# Mutating a minibinder against a Solirubrobacterales cupin

Our target was a cupin domain-containing protein from Solirubrobacterales.

Target sequence: MPVPGDTFSLTDHEHLTVTTLTDDLLEVDARWDPSDDEPHPLPHRHPNQDEHFVVLEGELTARTDGVEHVLRAGDTIDVPRGTTHAMWNTHAGPTRATWQVRPALRTAEMWATLDGLRRAAGRMPTPEEGAAFLETYAPEFELAL

Starting minibinder: LSRREIKRLARRQRRFLEKRFGEDVAREWFPNVDDDDLDDDDIARRLKRVMAIAILFAGLPGYNLEVELQ

Predicted complex (target, then binder):
């Protein structure tokens, strides 16, 4: 089970460190490194959790229900449950934010599992492992396709 | 998007997986991408889902699947 201080990489550019984990709150320090290929992260939603972000450094681009927002240090954004969204760094340097998820559910476990599957020793996960991940964490995470 | 467009994108992702992880992985994820029997709407939706899962786990180049499927 994840604990405060644990670190995960959701992508090669997105790194999270757990700061608080209770039943009611998962909070992380989030860092987005800049990306040269302008990737758009996969749009997704959290059916049973609300998210809140406070940008501490850099610029964070958030797309929520098709609307883009550019957030700078001191700006905040709420992502209510069910909102289709994605976030990425448009800044030339790192972007940092406090990211809160309420309630926590199994999201920290999900992140640890995703990180492990992405970096499993010398191989990509099987299609069955990938599908099982999405089935297991459907209450927390839903691809918006 | 048409079934043919979904198949075209899946073939591109299959080639990327083959280059990065080898033929066995590519075949495991996209075994029937060239099969003409992939005309069923349900099969097309499954293929789109498989592509999205592969992107999520493989760290594929910065494709926006929604934009690529338009």
């Amino acid at each position: 089970m994840p604990v405060p201080g644990d670190t995960f990489s959701l992508t090669d550019h997105e790194h999270l460190t757990v700061t608080t984990l209770t039943d009611d709150l998962l909070e992380v320090d989030a860092r987005w490194d800049p990306s040269d290929d302008e990737p758009h992260p996969l749009p997704h939603r959290h059916p049973n959790q609300d998210e809140h972000f406070v940008v501490l450094e850099g610029e964070l681009t958030a797309r929520t229900d098709g609307v883009e927002h550019v957030l700078r240090a001191g700006d905040t954004i709420d992502v209510p449950r069910g909102t289709t969204h994605a976030m990425w760094n448009t800044h030339a340097g790192p972007t940092r934010a406090t990211w809160q998820v309420r309630p926590a559910l199994r999201t920290a476990e999900m992140w640890a599992t995703l990180d492990g599957l992405r970096r499993a020793a010398g191989r990509m996960p099987t299609p069955e492992e990938g599908a099982a991940f999405l089935e297991t964490y459907a209450p927390e995470f839903e691809l918006a396709l | 998007l048409s079934r043919r467009e979904i198949k075209r994108l899946a073939r591109r992702q299959r080639r990327f997986l083959e280059k990065r992880f080898g033929e066995d992985v590519a075949r495991e994820w996209f075994p029937n991408v060239d099969d003409d029997d992939l005309d069923d709407d349900d099969i097309a939706r499954r293929l789109k889902r498989v592509m999205a899962i592969a992107i999520l786990f493989a760290g594929l180049p910065g494709y926006n699947l929604e934009v690529e499927l338009q």

All the structures and effects you will meet here were predicted rather than measured, and real binding may differ.

## Tryptophan 29 to leucine, phenylalanine 57 to tyrosine

These mutations were predicted to destabilize the complex severely. In the starting binder, Trp29 on helix 2 lay against target Met124, Thr126 and Pro127 and hydrogen-bonded to the Pro125 backbone, which leucine's side chain cannot do. Phe57, on helix 3, sat among target Leu114, Leu117, Pro125, Gly130 and Phe133. The variant could not be placed reliably.

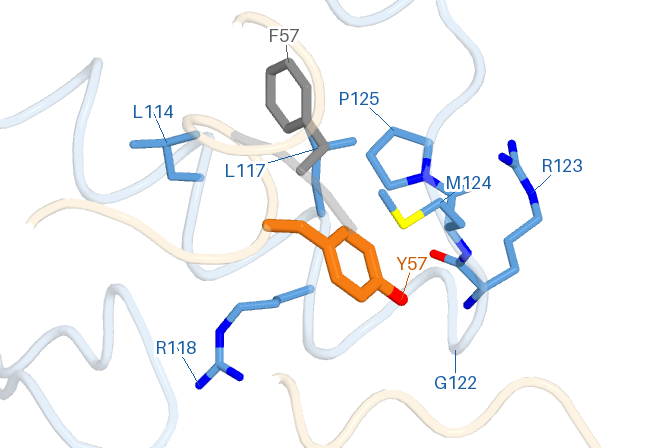
Phenylalanine 57 to tyrosine near target Leu114, Leu117 and Pro125, with the old side chain gray, the new orange and target residues blue. Here and below, any dashes link polar atoms that lie close in one sampled model; only those that persist from model to model count as bonds in the text.

## Tryptophan 29 to histidine, tyrosine 63 to histidine

We again got a much weaker predicted binder, with no dependable pose. The binder's loop residue Tyr63 had only grazed target His40, so I suspect position 29, where histidine offered less surface than tryptophan.

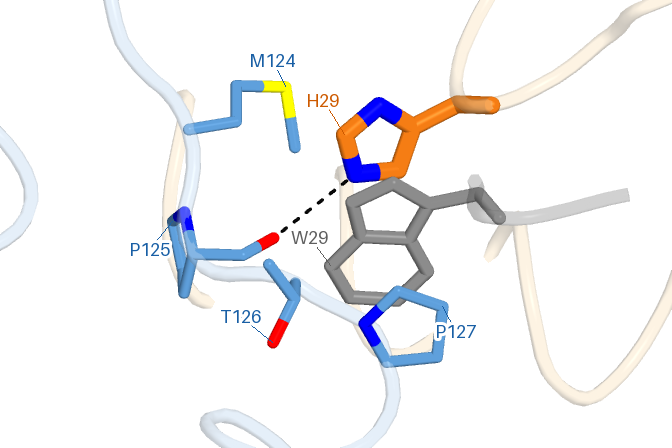
Tryptophan 29 to histidine, beside target Met124 through Pro127.

## Valine 50 to glutamine, asparagine 64 to aspartate

This pair was predicted to stabilize the complex and became the current lead. In the loop, Asn64 had rested against target His40. Asp64 kept that contact, added a backbone hydrogen bond there, reached Pro41 and formed a salt bridge with target Arg63. Gln50, on helix 3, merely brushed target Pro127, making the new charge the likelier explanation.

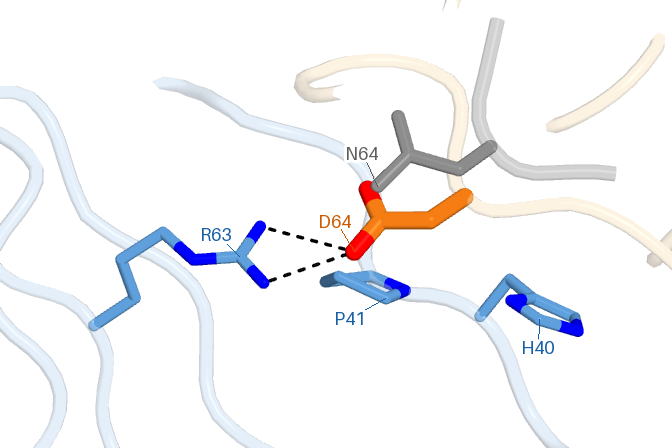
Asparagine 64 to aspartate, with target His40, Pro41 and Arg63.

## Arginine 49 to tyrosine, aspartate 64 to methionine

The complex was predicted to be far less stable than the current lead's. Arg49, on helix 3, had leaned on target Leu145, and uncharged methionine could not maintain the salt bridge to target Arg63. No convincing arrangement emerged.

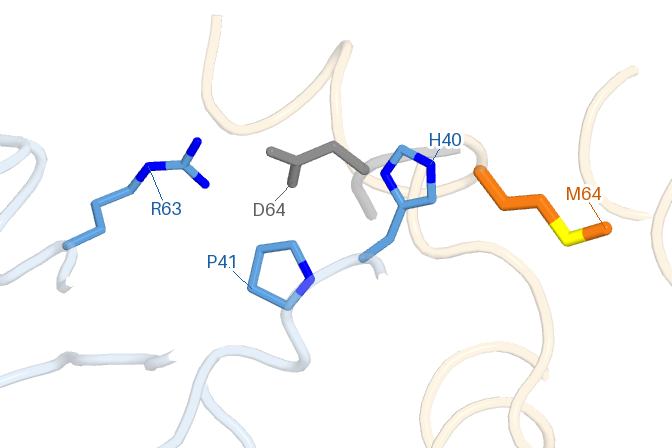
Aspartate 64 to methionine, overlaid on the earlier pose near target His40, Pro41 and Arg63.

## Phenylalanine 21 to isoleucine, alanine 54 to asparagine

Predicted binding weakened sharply, and the pose was uncertain. Phe21, on helix 1, had covered target Arg123 and Met124, while Ala54, on helix 3, skimmed Met124. Losing a ring or introducing a polar amide could each have disturbed that patch.

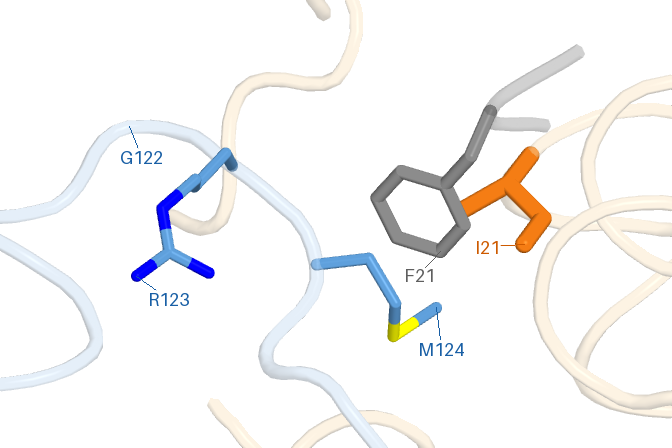
Phenylalanine 21 to isoleucine, beside target Gly122, Arg123 and Met124.

## Isoleucine 53 to tyrosine, glutamate 66 to glutamine

This design was expected to be a weaker binder. On helix 3, Ile53 had met target Gly130 and Leu134; the bulkier tyrosine exchanged Gly130 for Leu143. On helix 4, neutralizing Glu66 removed its contact with target Pro43 and its salt bridge to target Arg63.

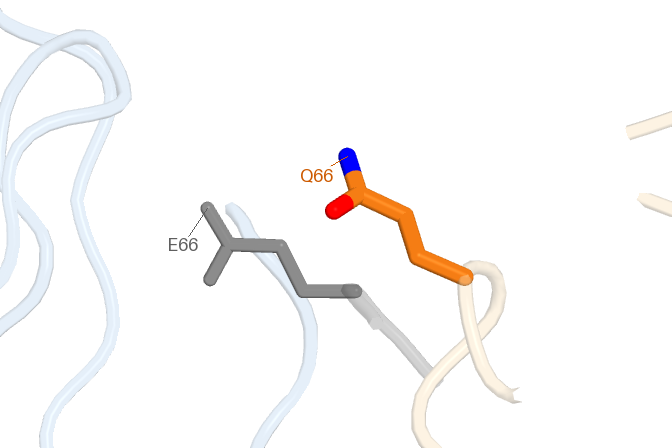
Glutamate 66 to glutamine, with the old binder overlaid on the new pose and no target residue near enough to draw.

## Phenylalanine 57 to glycine, aspartate 64 to glutamine, valine 67 to tryptophan

Together these were predicted to destabilize the complex heavily, leaving no credible pose. Glycine removed the ring that had filled the target's hydrophobic pocket, and glutamine removed a charge paired with target Arg63. Val67, on helix 4, had hardly reached that arginine.

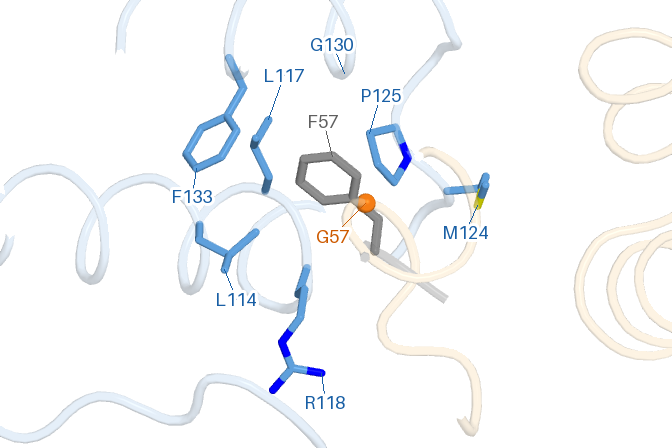
Phenylalanine 57 to glycine, amid target residues including Leu114, Leu117 and Phe133.

## Arginine 27 to lysine, glutamine 50 to glycine, methionine 51 to leucine

We saw weaker predicted binding and an unresolved pose. The contacts offered little explanation: binder Arg27 and Met51 had no persistent partners, and Gln50 only brushed target Pro127. Perhaps glycine loosened helix 3.

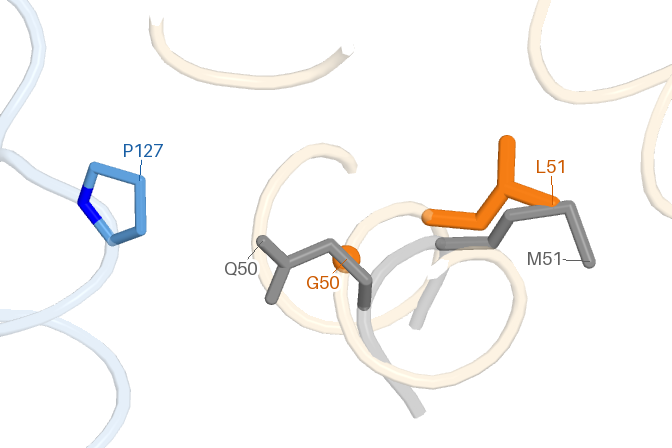
Glutamine 50 to glycine and methionine 51 to leucine, with target Pro127.

## Lysine 48 to leucine, glycine 62 to aspartate

The result was expected to be a stronger binder, and it became the current lead. On helix 3, Lys48 had made only glancing contact with target Leu145; leucine settled against it, a natural hydrophobic pairing. Loop position 62 stayed marginal near target His40, while binder Leu60 gained contacts with target Pro39 and His40.

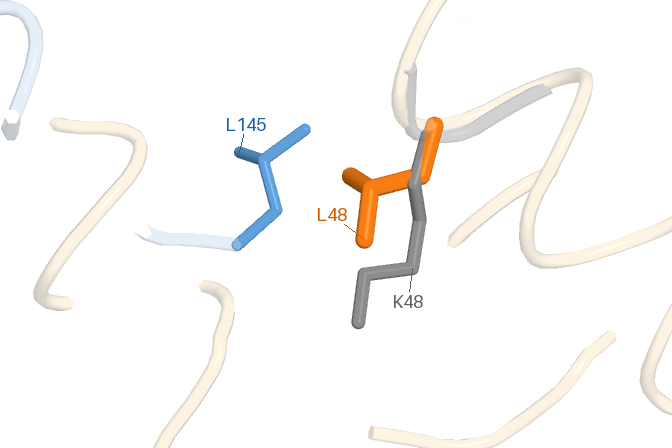
Lysine 48 to leucine, beside target Leu145.

## Phenylalanine 21 to tyrosine, tryptophan 29 to tyrosine, leucine 65 to valine

Predicted stability fell steeply. Yet both tyrosines kept their predecessors' contacts, including the hydrogen bond from position 29 to target Pro125. On helix 4, Val65 lost light contacts with target Leu42 and Leu145, and neighbouring Asp64 lost its salt bridge, which may account for some of the drop.

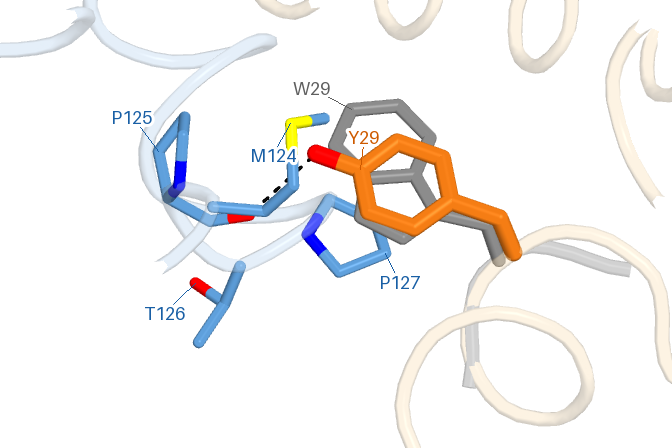
Tryptophan 29 to tyrosine, with target Met124 through Pro127.

## Arginine 20 to lysine, phenylalanine 21 to proline, arginine 49 to glycine

This binder was expected to be far weaker and had no trustworthy placement. Its Arg20 had formed a salt bridge with target Asp12, Phe21 had covered Met124, and Arg49 had touched Leu145. Proline and glycine may also have disrupted helices 1 and 3.

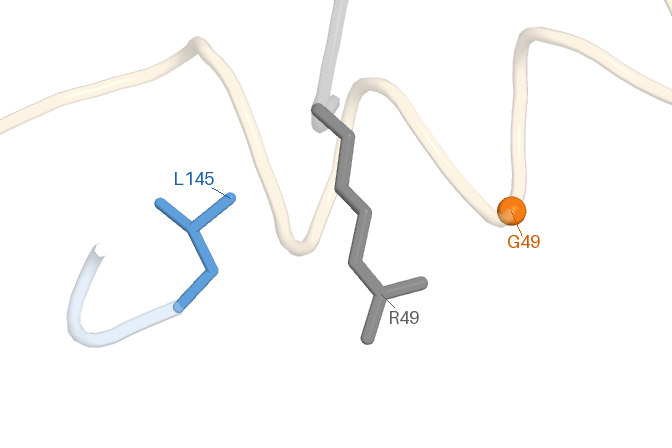
Arginine 49 to glycine, overlaid on the earlier pose beside target Leu145.

## Glutamate 5 to lysine, phenylalanine 21 to tyrosine, valine 67 to alanine

These mutations were predicted to stabilize the complex and gave us a new current lead. Tyr21 kept target Met124 and added Arg123, while Lys5 and Ala67 had no lasting target contacts. Notice that Tyr21 had also appeared in a much poorer design, so its companions evidently mattered.

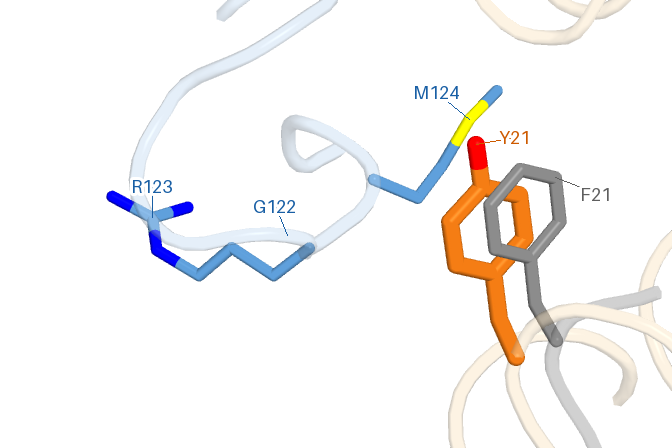
Phenylalanine 21 to tyrosine, near target Gly122, Arg123 and Met124.

## Alanine 52 to leucine, aspartate 64 to threonine

Here the complex was predicted to be less stable. On helix 3, Ala52 had nestled against target Leu42; the larger leucine met Leu145 instead. Thr64 only skimmed the target's Glu38 to His40 stretch and gave up the salt bridge, again suggesting that the charge was useful.

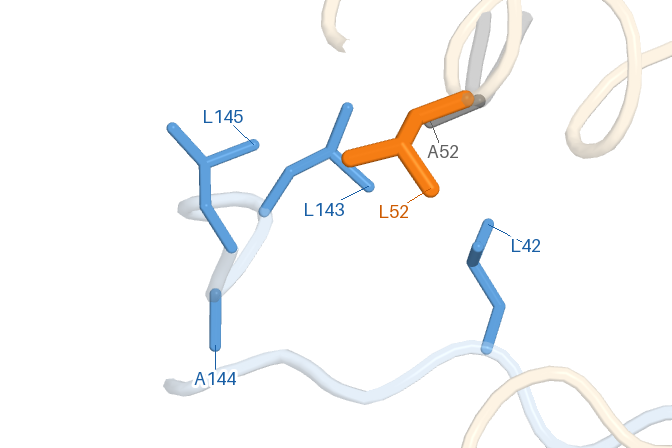
Alanine 52 to leucine, with target Leu42, Leu143, Ala144 and Leu145.

## Valine 25 to threonine, arginine 49 to tryptophan, proline 61 to arginine

This combination was expected to bind more weakly. Thr25, on helix 2, retained target Met124, and Trp49 gained firmer contact with Leu143 and added Leu145. In the loop, however, Arg61 reached target His13 and Pro39 but lost proline's backbone hydrogen bond to His40, possibly outweighing those gains.

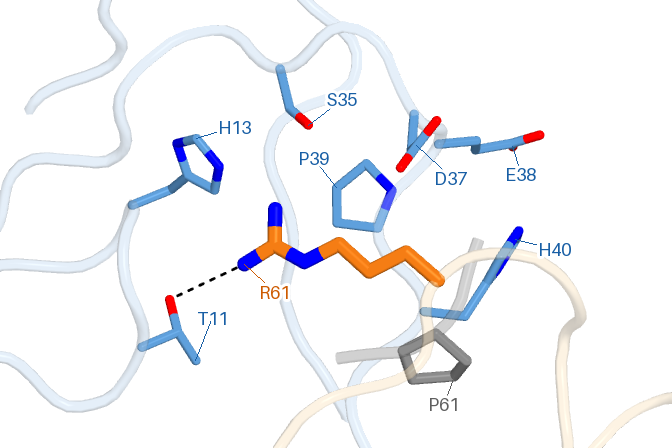
Proline 61 to arginine, near target His13, Pro39 and His40.

## Alanine 54 to methionine, alanine 58 to tryptophan, leucine 60 to glutamine

A large destabilization was predicted. On helix 3, Met54 lost its faint contact with target Met124, while Trp58 met both Met124 and Pro125 and may have crowded Phe57, which lost Met124. In the loop, Gln60 gave up most of leucine's contacts with target Thr11 and Pro39 through Pro41.

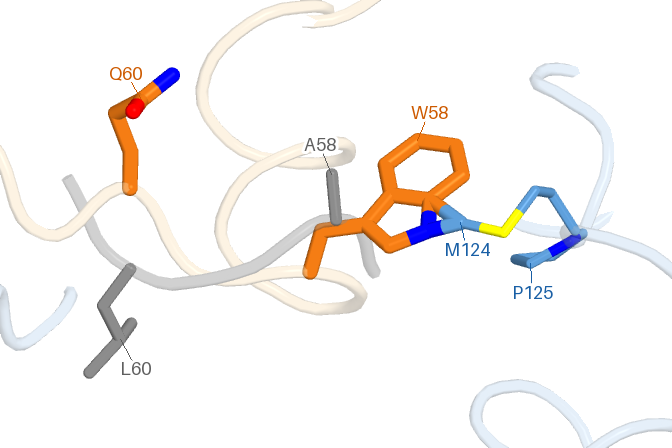
Leucine 60 to glutamine and alanine 58 to tryptophan, with target Met124 and Pro125 and the old binder overlaid on the new pose.

## Tyrosine 21 to histidine, isoleucine 43 to valine, leucine 60 to glycine

This design was expected to be a stronger binder and took over as the current lead. His21 kept target Met124 but released Arg123, position 43 stayed off the interface, and Gly60 only grazed target Pro39. Those contacts did not explain the gain; glycine may have let the loop bend more comfortably.

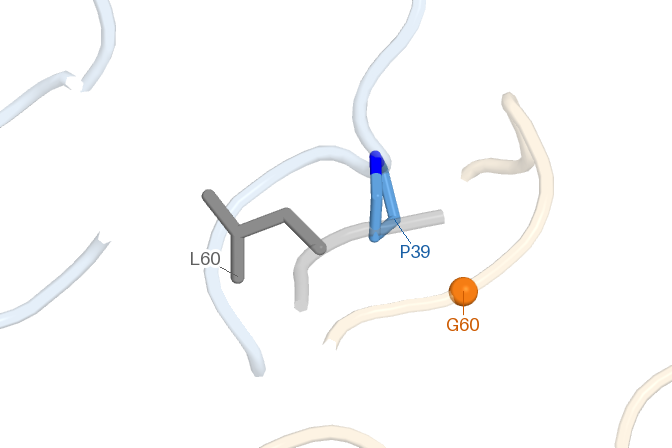
Leucine 60 to glycine near target Pro39, with the old binder overlaid on the new pose.

## Phenylalanine 57 to tyrosine, glycine 60 to alanine

These mutations were predicted to destabilize the complex. Tyr57 kept most of its pocket but lost target Phe133, perhaps because the hydroxyl suited those nonpolar surroundings poorly. Ala60 lightly touched target Glu38 and His40 and may have restricted the loop.

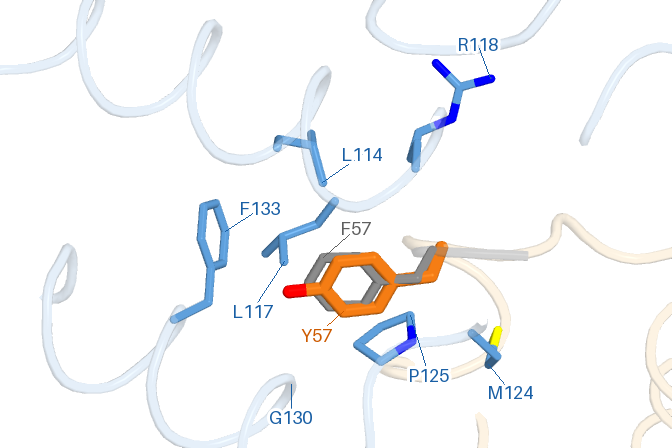
Phenylalanine 57 to tyrosine, among target residues including Leu114, Leu117 and Phe133.

## What the predictions favor

The best design was the one that introduced His21, Val43 and Gly60, carrying forward Lys5, Leu48, Gln50, Asp62, Asp64 and Ala67. It was expected to be a far stronger binder than the start, with a confidently modelled interface.

Final sequence: LSRRKIKRLARRQRRFLEKRHGEDVAREWFPNVDDDDLDDDDVARRLLRQMAIAILFAGGPDYDLEAELQ

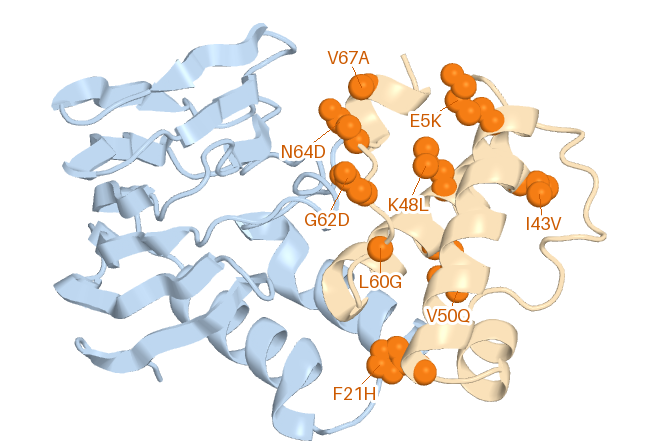
The final complex, with the target pale blue, the binder pale orange and side chains differing from the start as orange spheres.

Mutations always came in groups, so single positions remain inferences. The predictions favored a hydrophobic core: binder Phe57 in the pocket around target Leu114, Leu117 and Phe133, and Trp29 along target Met124 to Pro127. Binder Leu17, Val25, Ala58 and a flat ring at 21 surrounded target Met124. Along helix 3, Leu48 met target Leu145, Ile53 met Leu134, and Ala52, Ile55 and Leu56 met Leu42.

Beyond that core, they favored acidic side chains at binder positions 64 and 66 facing target Arg63, backbone hydrogen bonding to target His40, and glycine at binder position 60. They argued against replacing Trp29 or Phe57, neutralizing either acid, adding bulk at 52 to 54 or 58, and putting glycine or proline inside the helices.